Substitutions in a minibinder against a ubiquinone-binding protein

The target is a ubiquinone-binding protein from Gammaproteobacteria.

Target sequence: MAEVKRVSRDALLPYSAAQMYAIVNDVESYPRFLPWCSGASILDQRENQMTARVEVEKGGLRQSFTTRNDLVENQSIQLNLVDGPFSRLRGRWRFQDLGSDGCKVSLDLSFSFRSRLVASTFGAIFSVAASQMVYAFCKRADVVYGR

Starting binder: MKENPYLGMTEEEVREMLEDLKEDLIKAFREYTEAIDSLSKEEKEKIRNMIKGLIILIDEVKIQYPELYDEEFEELYRGFKELYNRYEEKIKKQ

Modelled complex:
């Protein structure tokens, strides 16, 4: 049924791990700068955990998914599937402080879809979005923190 | 900080992403072409909307990565536009 797709990306940035963690963890701002994202909301928030829903839109395709994110402040965000078109979704953001005002931000995702027909379309859209995601947050950081 | 015309991705990373995308698009085109006469009206409407999403995605590849947009992408683009029209026609007949 479900072919597992994997995306692994990283980037070196002139911002701190705390700054980049804050950018990635600010889920409600996603629609402002992620063109595929039509909505994002926090459904529940606790000290070390956040449940978030993200809406994806492209053309006439509309899909949403919900993850429960396990948070290690300024270090990592672990994405666990709650609901959506996926049979499997796991992701991990990592923020490695490199000193001298730098940070390595990385994303590792693995996912598969419940329906073959959905996988053929939403899978393509999501895979491209996921591949570009680290760099979209880099550009967002320039807007928020740049000179 | 280095300038990167691919939004921070290396050219190799972009090429890999685009080759994976082509594989997905070819699979989608085949599956949707084969399914058209066996789908309910509601399913056809859903797939038609999905095809429109793929057409937009391919057009975005052309805009964002023009040096990597080849004839294979152009053929897929034209194919999906024709398939979109076939779905539209079948939906209207129901």
């Amino acid at each position: 049924m479900a072919e597992v797709k994997r995306v692994s990306r990283d980037a070196l940035l002139p911002y701190s791990a705390a700054q980049m963690y804050a950018i990635v963890n600010d889920v409600e701002s996603y629609p402002r700068f992620l063109p595929w994202c039509s909505g994002a909301s926090i459904l529940d928030q606790r000290e070390n955990q956040m449940t978030a829903r993200v809406e994806v839109e492209k053309g006439g395709l509309r899909q949403s998914f919900t993850t429960r994110n396990d948070l290690v402040e300024n270090q990592s965000i672990q994405l666990n599937l709650v609901d959506g078109p996926f049979s499997r979704l796991r992701g991990r953001w990592r923020f490695q402080d490199l000193g001298s005002d730098g940070c390595k931000v990385s994303l590792d995702l693995s996912f598969s879809f419940r329906s073959r027909l959905v996988a053929s379309t939403f899978g393509a859209i999501f895979s491209v979005a996921a591949s570009q995601m680290v760099y979209a947050f880099c550009k967002r950081a320039d807007v928020v923190y740049g000179r | 900080m280095k300038e990167n015309p691919y939004l921070g991705m290396t050219e190799e990373e972009v090429r890999e992403m685009l080759e994976d995308l082509k594989e997905d698009l070819i699979k989608a085109f085949r599956e949707y072409t084969e399914a058209i006469d066996s789908l309910s009206k509601e399913e056809k409407e859903k797939i038609r909307n999905m095809i429109k999403g793929l057409i937009i995605l391919i057009d975005e590849v052309k805009i964002q990565y023009p040096e990597l947009y080849d004839e294979e992408f152009e053929e897929l683009y034209r194919g999906f536009k024709e398939l979109y029209n076939r779905y539209e026609e079948k939906i209207k007949k129901q």

Every structure and outcome here comes from comparing computer predictions; none was measured.

Variant 1. A28Q replaces an alanine in the binder's first helix that rests against target Ser120. In a word, the prediction is worse, and by a lot. No reliable bound arrangement emerges, so I can only suspect that glutamine lacks room here.

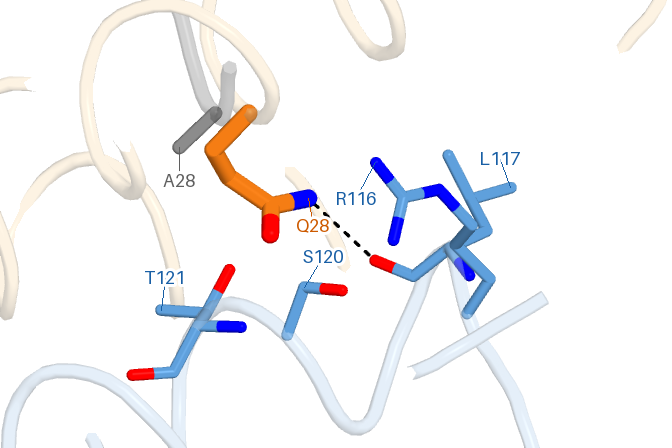
A28Q, with the old side chain gray, the new one orange, and target Arg116, Leu117, Ser120 and Thr121 blue. Each close-up shows one of several predicted models, with close polar atoms joined by dashes; the text goes by what most predictions agree on, which may be fewer bonds.

Variant 2. D24T changes a first-helix aspartate that pairs with target Lys5 and touches target Ala124. The substitution hurts predicted binding. Threonine keeps the Ala124 contact but loses the salt bridge, so the charge probably matters.

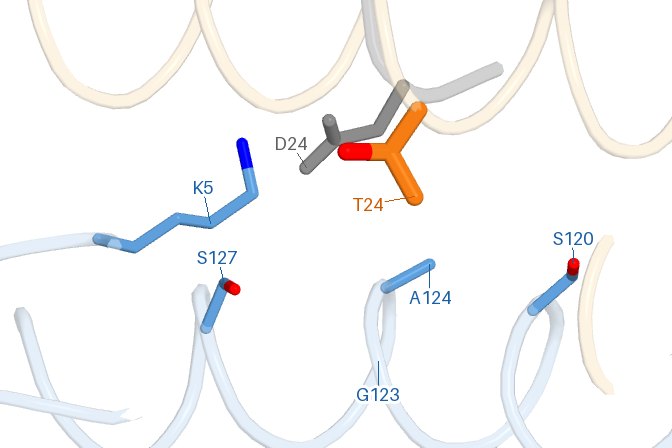
D24T beside target Lys5, Ala124 and Ser127.

Variant 3. L21W enlarges a first-helix leucine lying against target Val128. Compared with the running best, it gives looser predicted binding. Tryptophan meets target Ala124 and hydrogen-bonds to the target's Ser120 backbone, but the binder shifts, presumably to fit the ring, and its Glu31 loses a hydrogen bond to that serine.

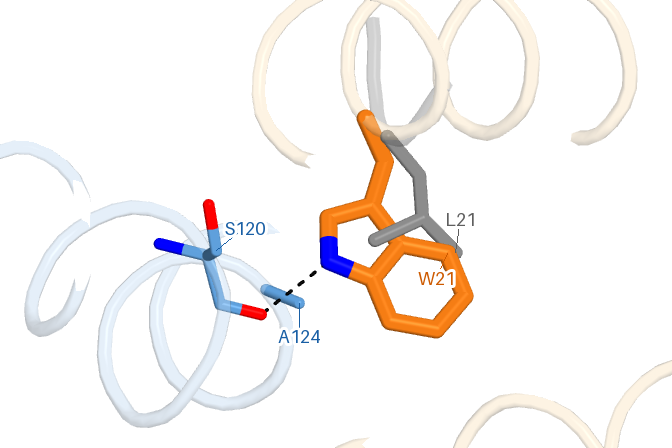
L21W near target Ser120 and Ala124, with the old binder laid onto the new pose.

Variant 4. N49H alters a second-helix asparagine that contacts target Gly60. The computed verdict is better, and this becomes the running best. Histidine leans on target Leu61, perhaps because its ring offers a broader packing surface.

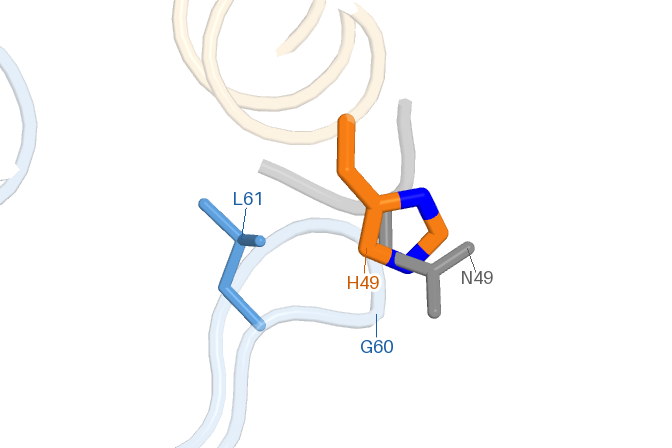
N49H beside target Gly60 and Leu61.

Variant 5. Y6W changes a tyrosine in the binder's opening loop that has no stable target contact. Predicted binding suffers badly. Tryptophan finds no partner either, and binder Met9 and Leu57 lose contact with target Ser131 and Ala124, respectively. Any effect seems indirect.

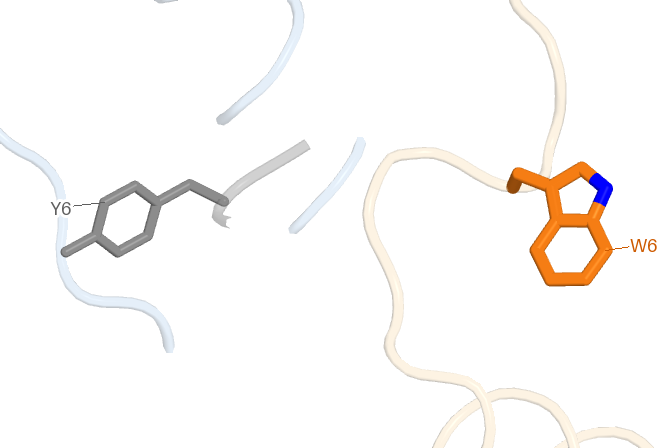
Y6W, with the old binder laid onto the new pose and no target residue close enough to draw.

Variant 6. Y32L removes a first-helix tyrosine that hydrogen-bonds to the target's Thr121 and Leu117 backbone. It gives tighter predicted binding than the running best and is carried forward. Leucine sits against Thr121, while binder Ala28 and Leu54 pick up target Ser120 and Ile125. A smaller side chain may let the helices settle in a way that repays the lost hydrogen bonds.

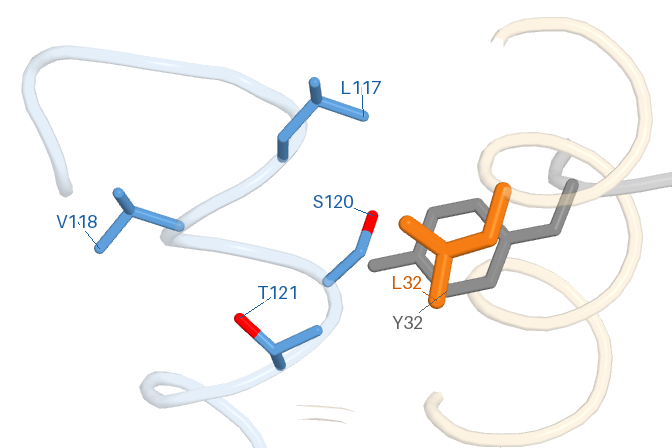
Y32L among target Leu117, Val118, Ser120 and Thr121.

Variant 7. E82K reverses a charge in the binder's third helix, at a position with no lasting target contact. I'd call the prediction neutral, so the running best stands. Lysine also leaves the target alone, which is probably why.

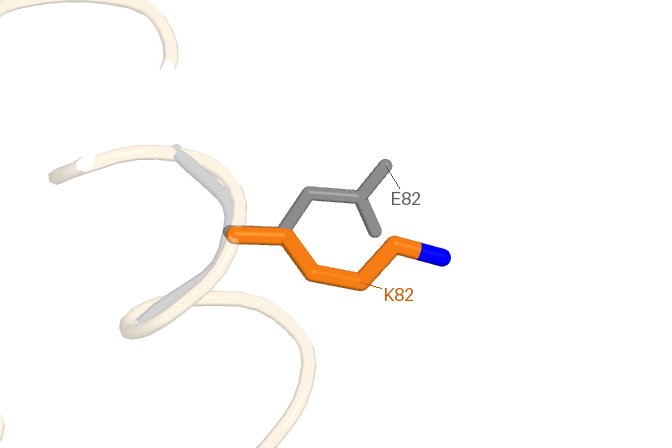
E82K, with no target residue close enough to draw.

Variant 8. E31N+H49N changes first-helix Glu31, which forms a salt bridge with target Arg116 and a hydrogen bond with target Ser120, and reverts binder His49, now against target Gly60. The pair neither helps nor hurts predicted binding and is dropped. Asn31 keeps both partners without the salt bridge, and Asn49 makes a backbone-to-backbone hydrogen bond with Gly60. Since histidine helped earlier, opposing effects may cancel.

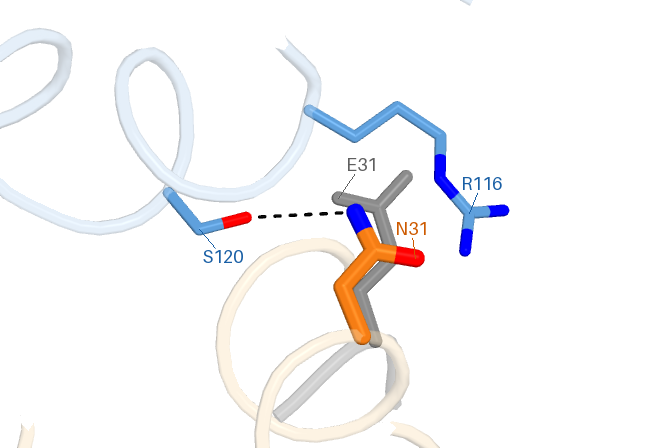
E31N beside target Arg116 and Ser120.

Variant 9. M50H+G53F alters two second-helix residues: Met50 lies on target Leu61 and Thr121, and Gly53 grazes target Lys58 and Ile125. Modelled binding is far looser than for the running best. His50 keeps its neighbours and hydrogen-bonds to Thr121; Phe53 meets target Trp36, Lys58, Leu61 and Ile125. However, binder Met17 and Leu57 both lose target Val128. The phenyl ring may act as a wedge, or histidine may be too polar.

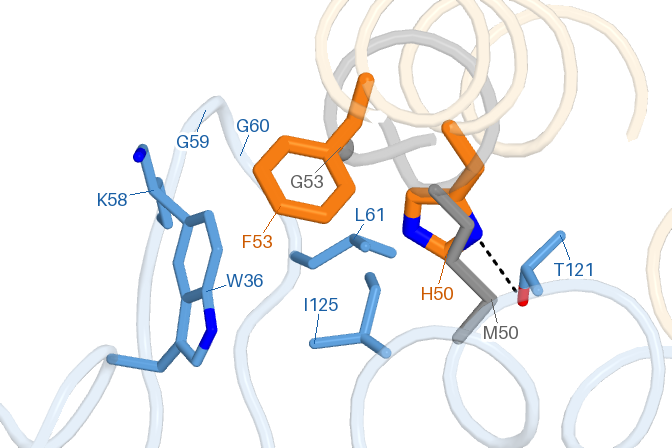
M50H+G53F among target Trp36, Lys58, Leu61, Thr121 and Ile125.

Variant 10. M50F+E60M replaces that same methionine and second-helix Glu60, the salt-bridge partner of target Lys58. In a word, the prediction is neutral, and neither is kept. Phe50 adds target Gln63 and Phe122 to its contacts, while Met60 finds target Trp36. Extra packing may offset the lost charge pair.

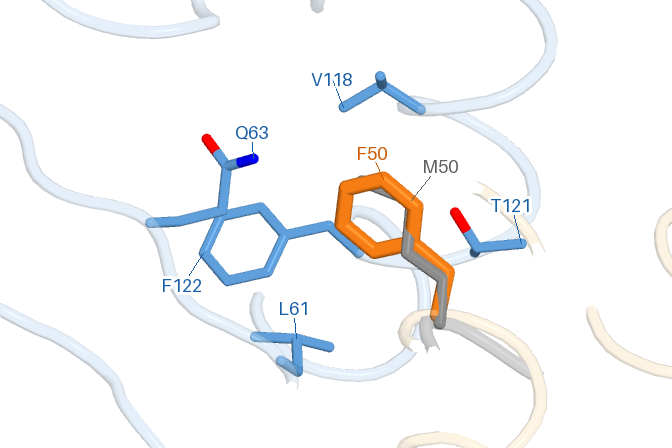
M50F among target Leu61, Gln63, Thr121 and Phe122.

Variant 11. E31N+L54N revisits binder Glu31, still engaging target Arg116 and Ser120, and changes a second-helix leucine touching target Thr121 and Ile125. The pair helps predicted binding and joins the running best. Both asparagines hydrogen-bond to Ser120, Asn54 to its backbone, and binder Leu21, Asp24 and Leu25 gain contact with target Ala124. That suggests a snugger fit, though neither substitution is tested alone.

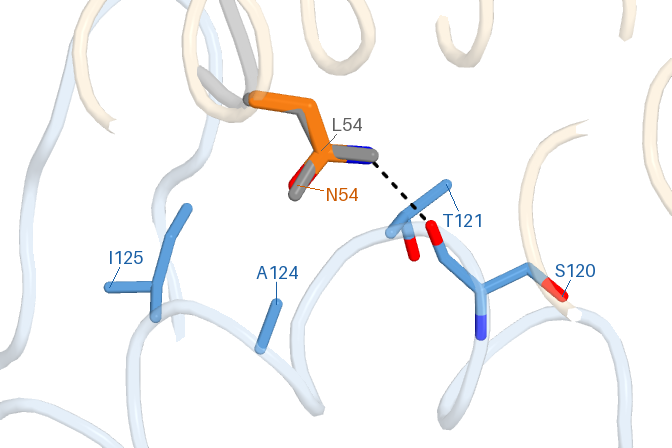
L54N among target Ser120, Thr121, Ala124 and Ile125.

Variant 12. L7V+K52Y changes opening-loop Leu7, which brushes target Tyr135, and second-helix Lys52, which skims target Gly59 and Gly60. Against the running best, predicted binding is looser. Val7 remains marginal and Tyr52 rests on Gly59, so the contacts don't explain the loss.

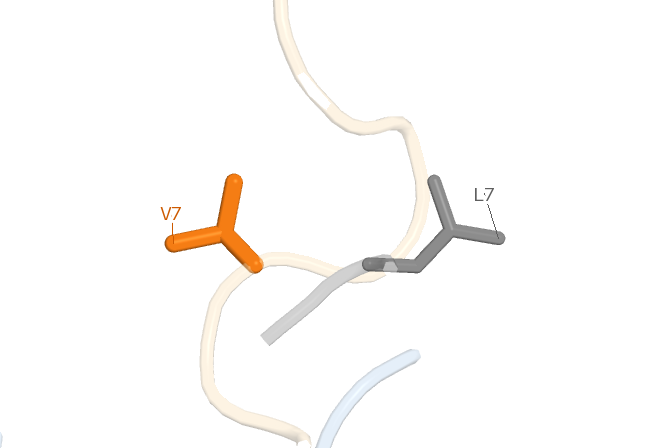
L7V, with no target residue close enough to draw.

Variant 13. K52Q changes only that binder lysine, at the fringe of the target's glycine loop. I'd sum up the prediction as much worse. Glutamine just reaches target Gly60. Both variants at this position remove a positive charge, which may matter, but such faint contacts hardly account for the drop.

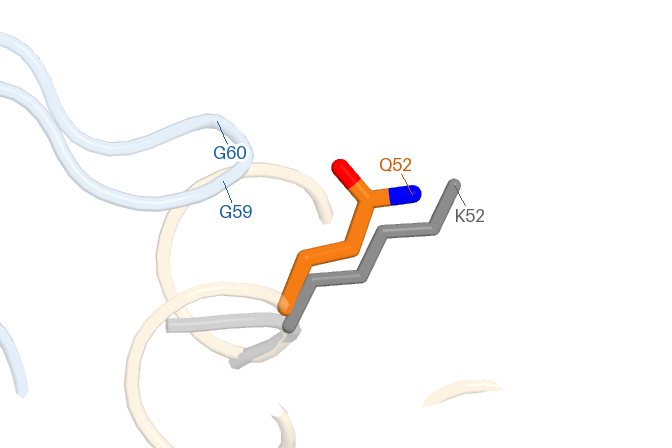
K52Q beside target Gly59 and Gly60.

Variant 14. D20N+A35M alters first-helix Asp20, which has no consistent target partner, and Ala35, in glancing contact with target Leu117. Predicted binding is neither helped nor hurt, so both are left behind. Asn20 stays unengaged, Met35 lies against target Arg116 and Leu117, and binder Asn31 and Glu34 gain polar contacts with Arg116. Binder Ile47 loses target Thr121, perhaps cancelling those gains.

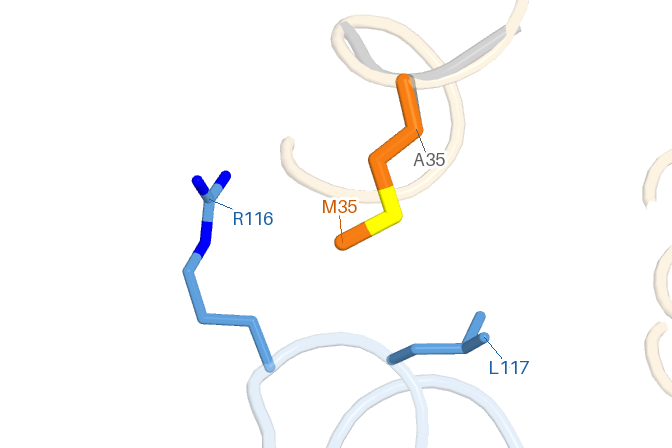
A35M beside target Arg116 and Leu117.

Variant 15. L57V shortens a second-helix leucine nestled among target Lys58, Ala124, Ile125 and Val128. It produces far looser predicted binding than the running best. Valine retains only Ile125, apparently lacking the reach to fill this largely hydrophobic patch.

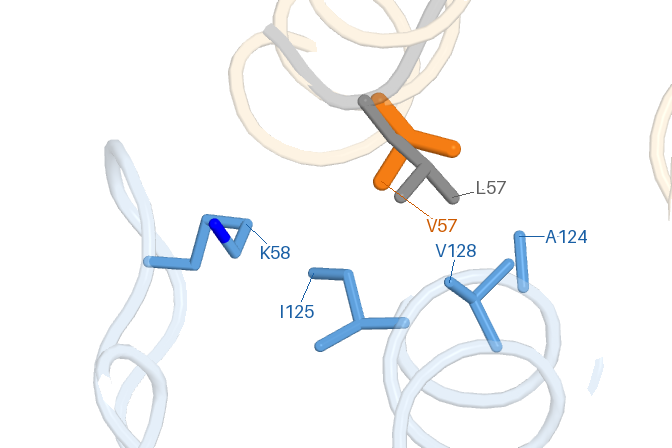
L57V among target Lys58, Ala124, Ile125 and Val128.

Variant 16. L7G strips the side chain from the binder's loop leucine at the edge of target Tyr135. The computed result, in a word, is worse. Glycine only grazes target Tyr135 and Lys139. Leucine may help shape the loop, which would also fit the valine variant, but the contacts don't establish that.

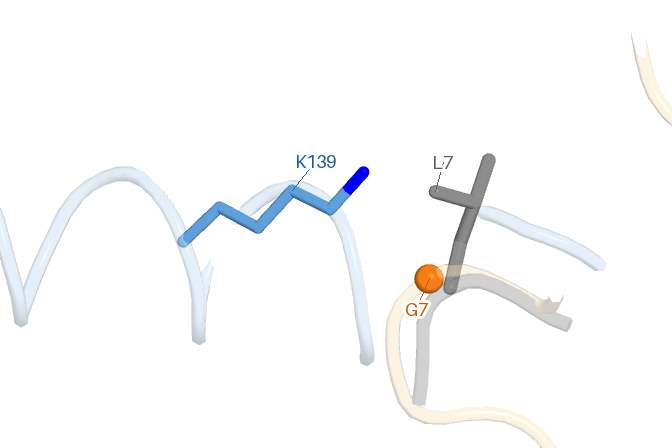
L7G near target Lys139.

The overall best is variant 11, which carries E31N+Y32L+N49H+L54N and is predicted to bind far better than the starting design.

Final binder: MKENPYLGMTEEEVREMLEDLKEDLIKAFRNLTEAIDSLSKEEKEKIRHMIKGNIILIDEVKIQYPELYDEEFEELYRGFKELYNRYEEKIKKQ

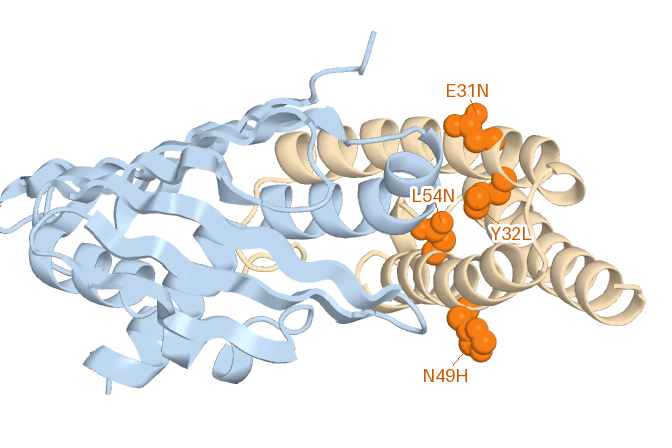
The final complex, with the target pale blue, the binder pale orange, and side chains that differ from the start as orange spheres.

The predictions favor a binder whose first two helices fit closely against the target's helical surface from Leu117 to Gln132. On the binder, they favor leucine's reach at 57, an acid at 24 facing target Lys5, a small residue at 28, and leucine over the larger aromatics tried at 21 and 32. Histidine at 49 suits the target's Gly60 and Leu61, and asparagines at 31 and 54, taken together, suit target Ser120. Position 50 appears to accept methionine or phenylalanine, although the latter is seen only in a pair.

They argue against combining histidine at binder position 50 with phenylalanine at 53, and against replacing binder Tyr6, Leu7 or Lys52, however little these touch the target. Added contacts alone do not reliably improve predicted binding; the safer course is to preserve the packing around target Ala124, Ile125 and Val128.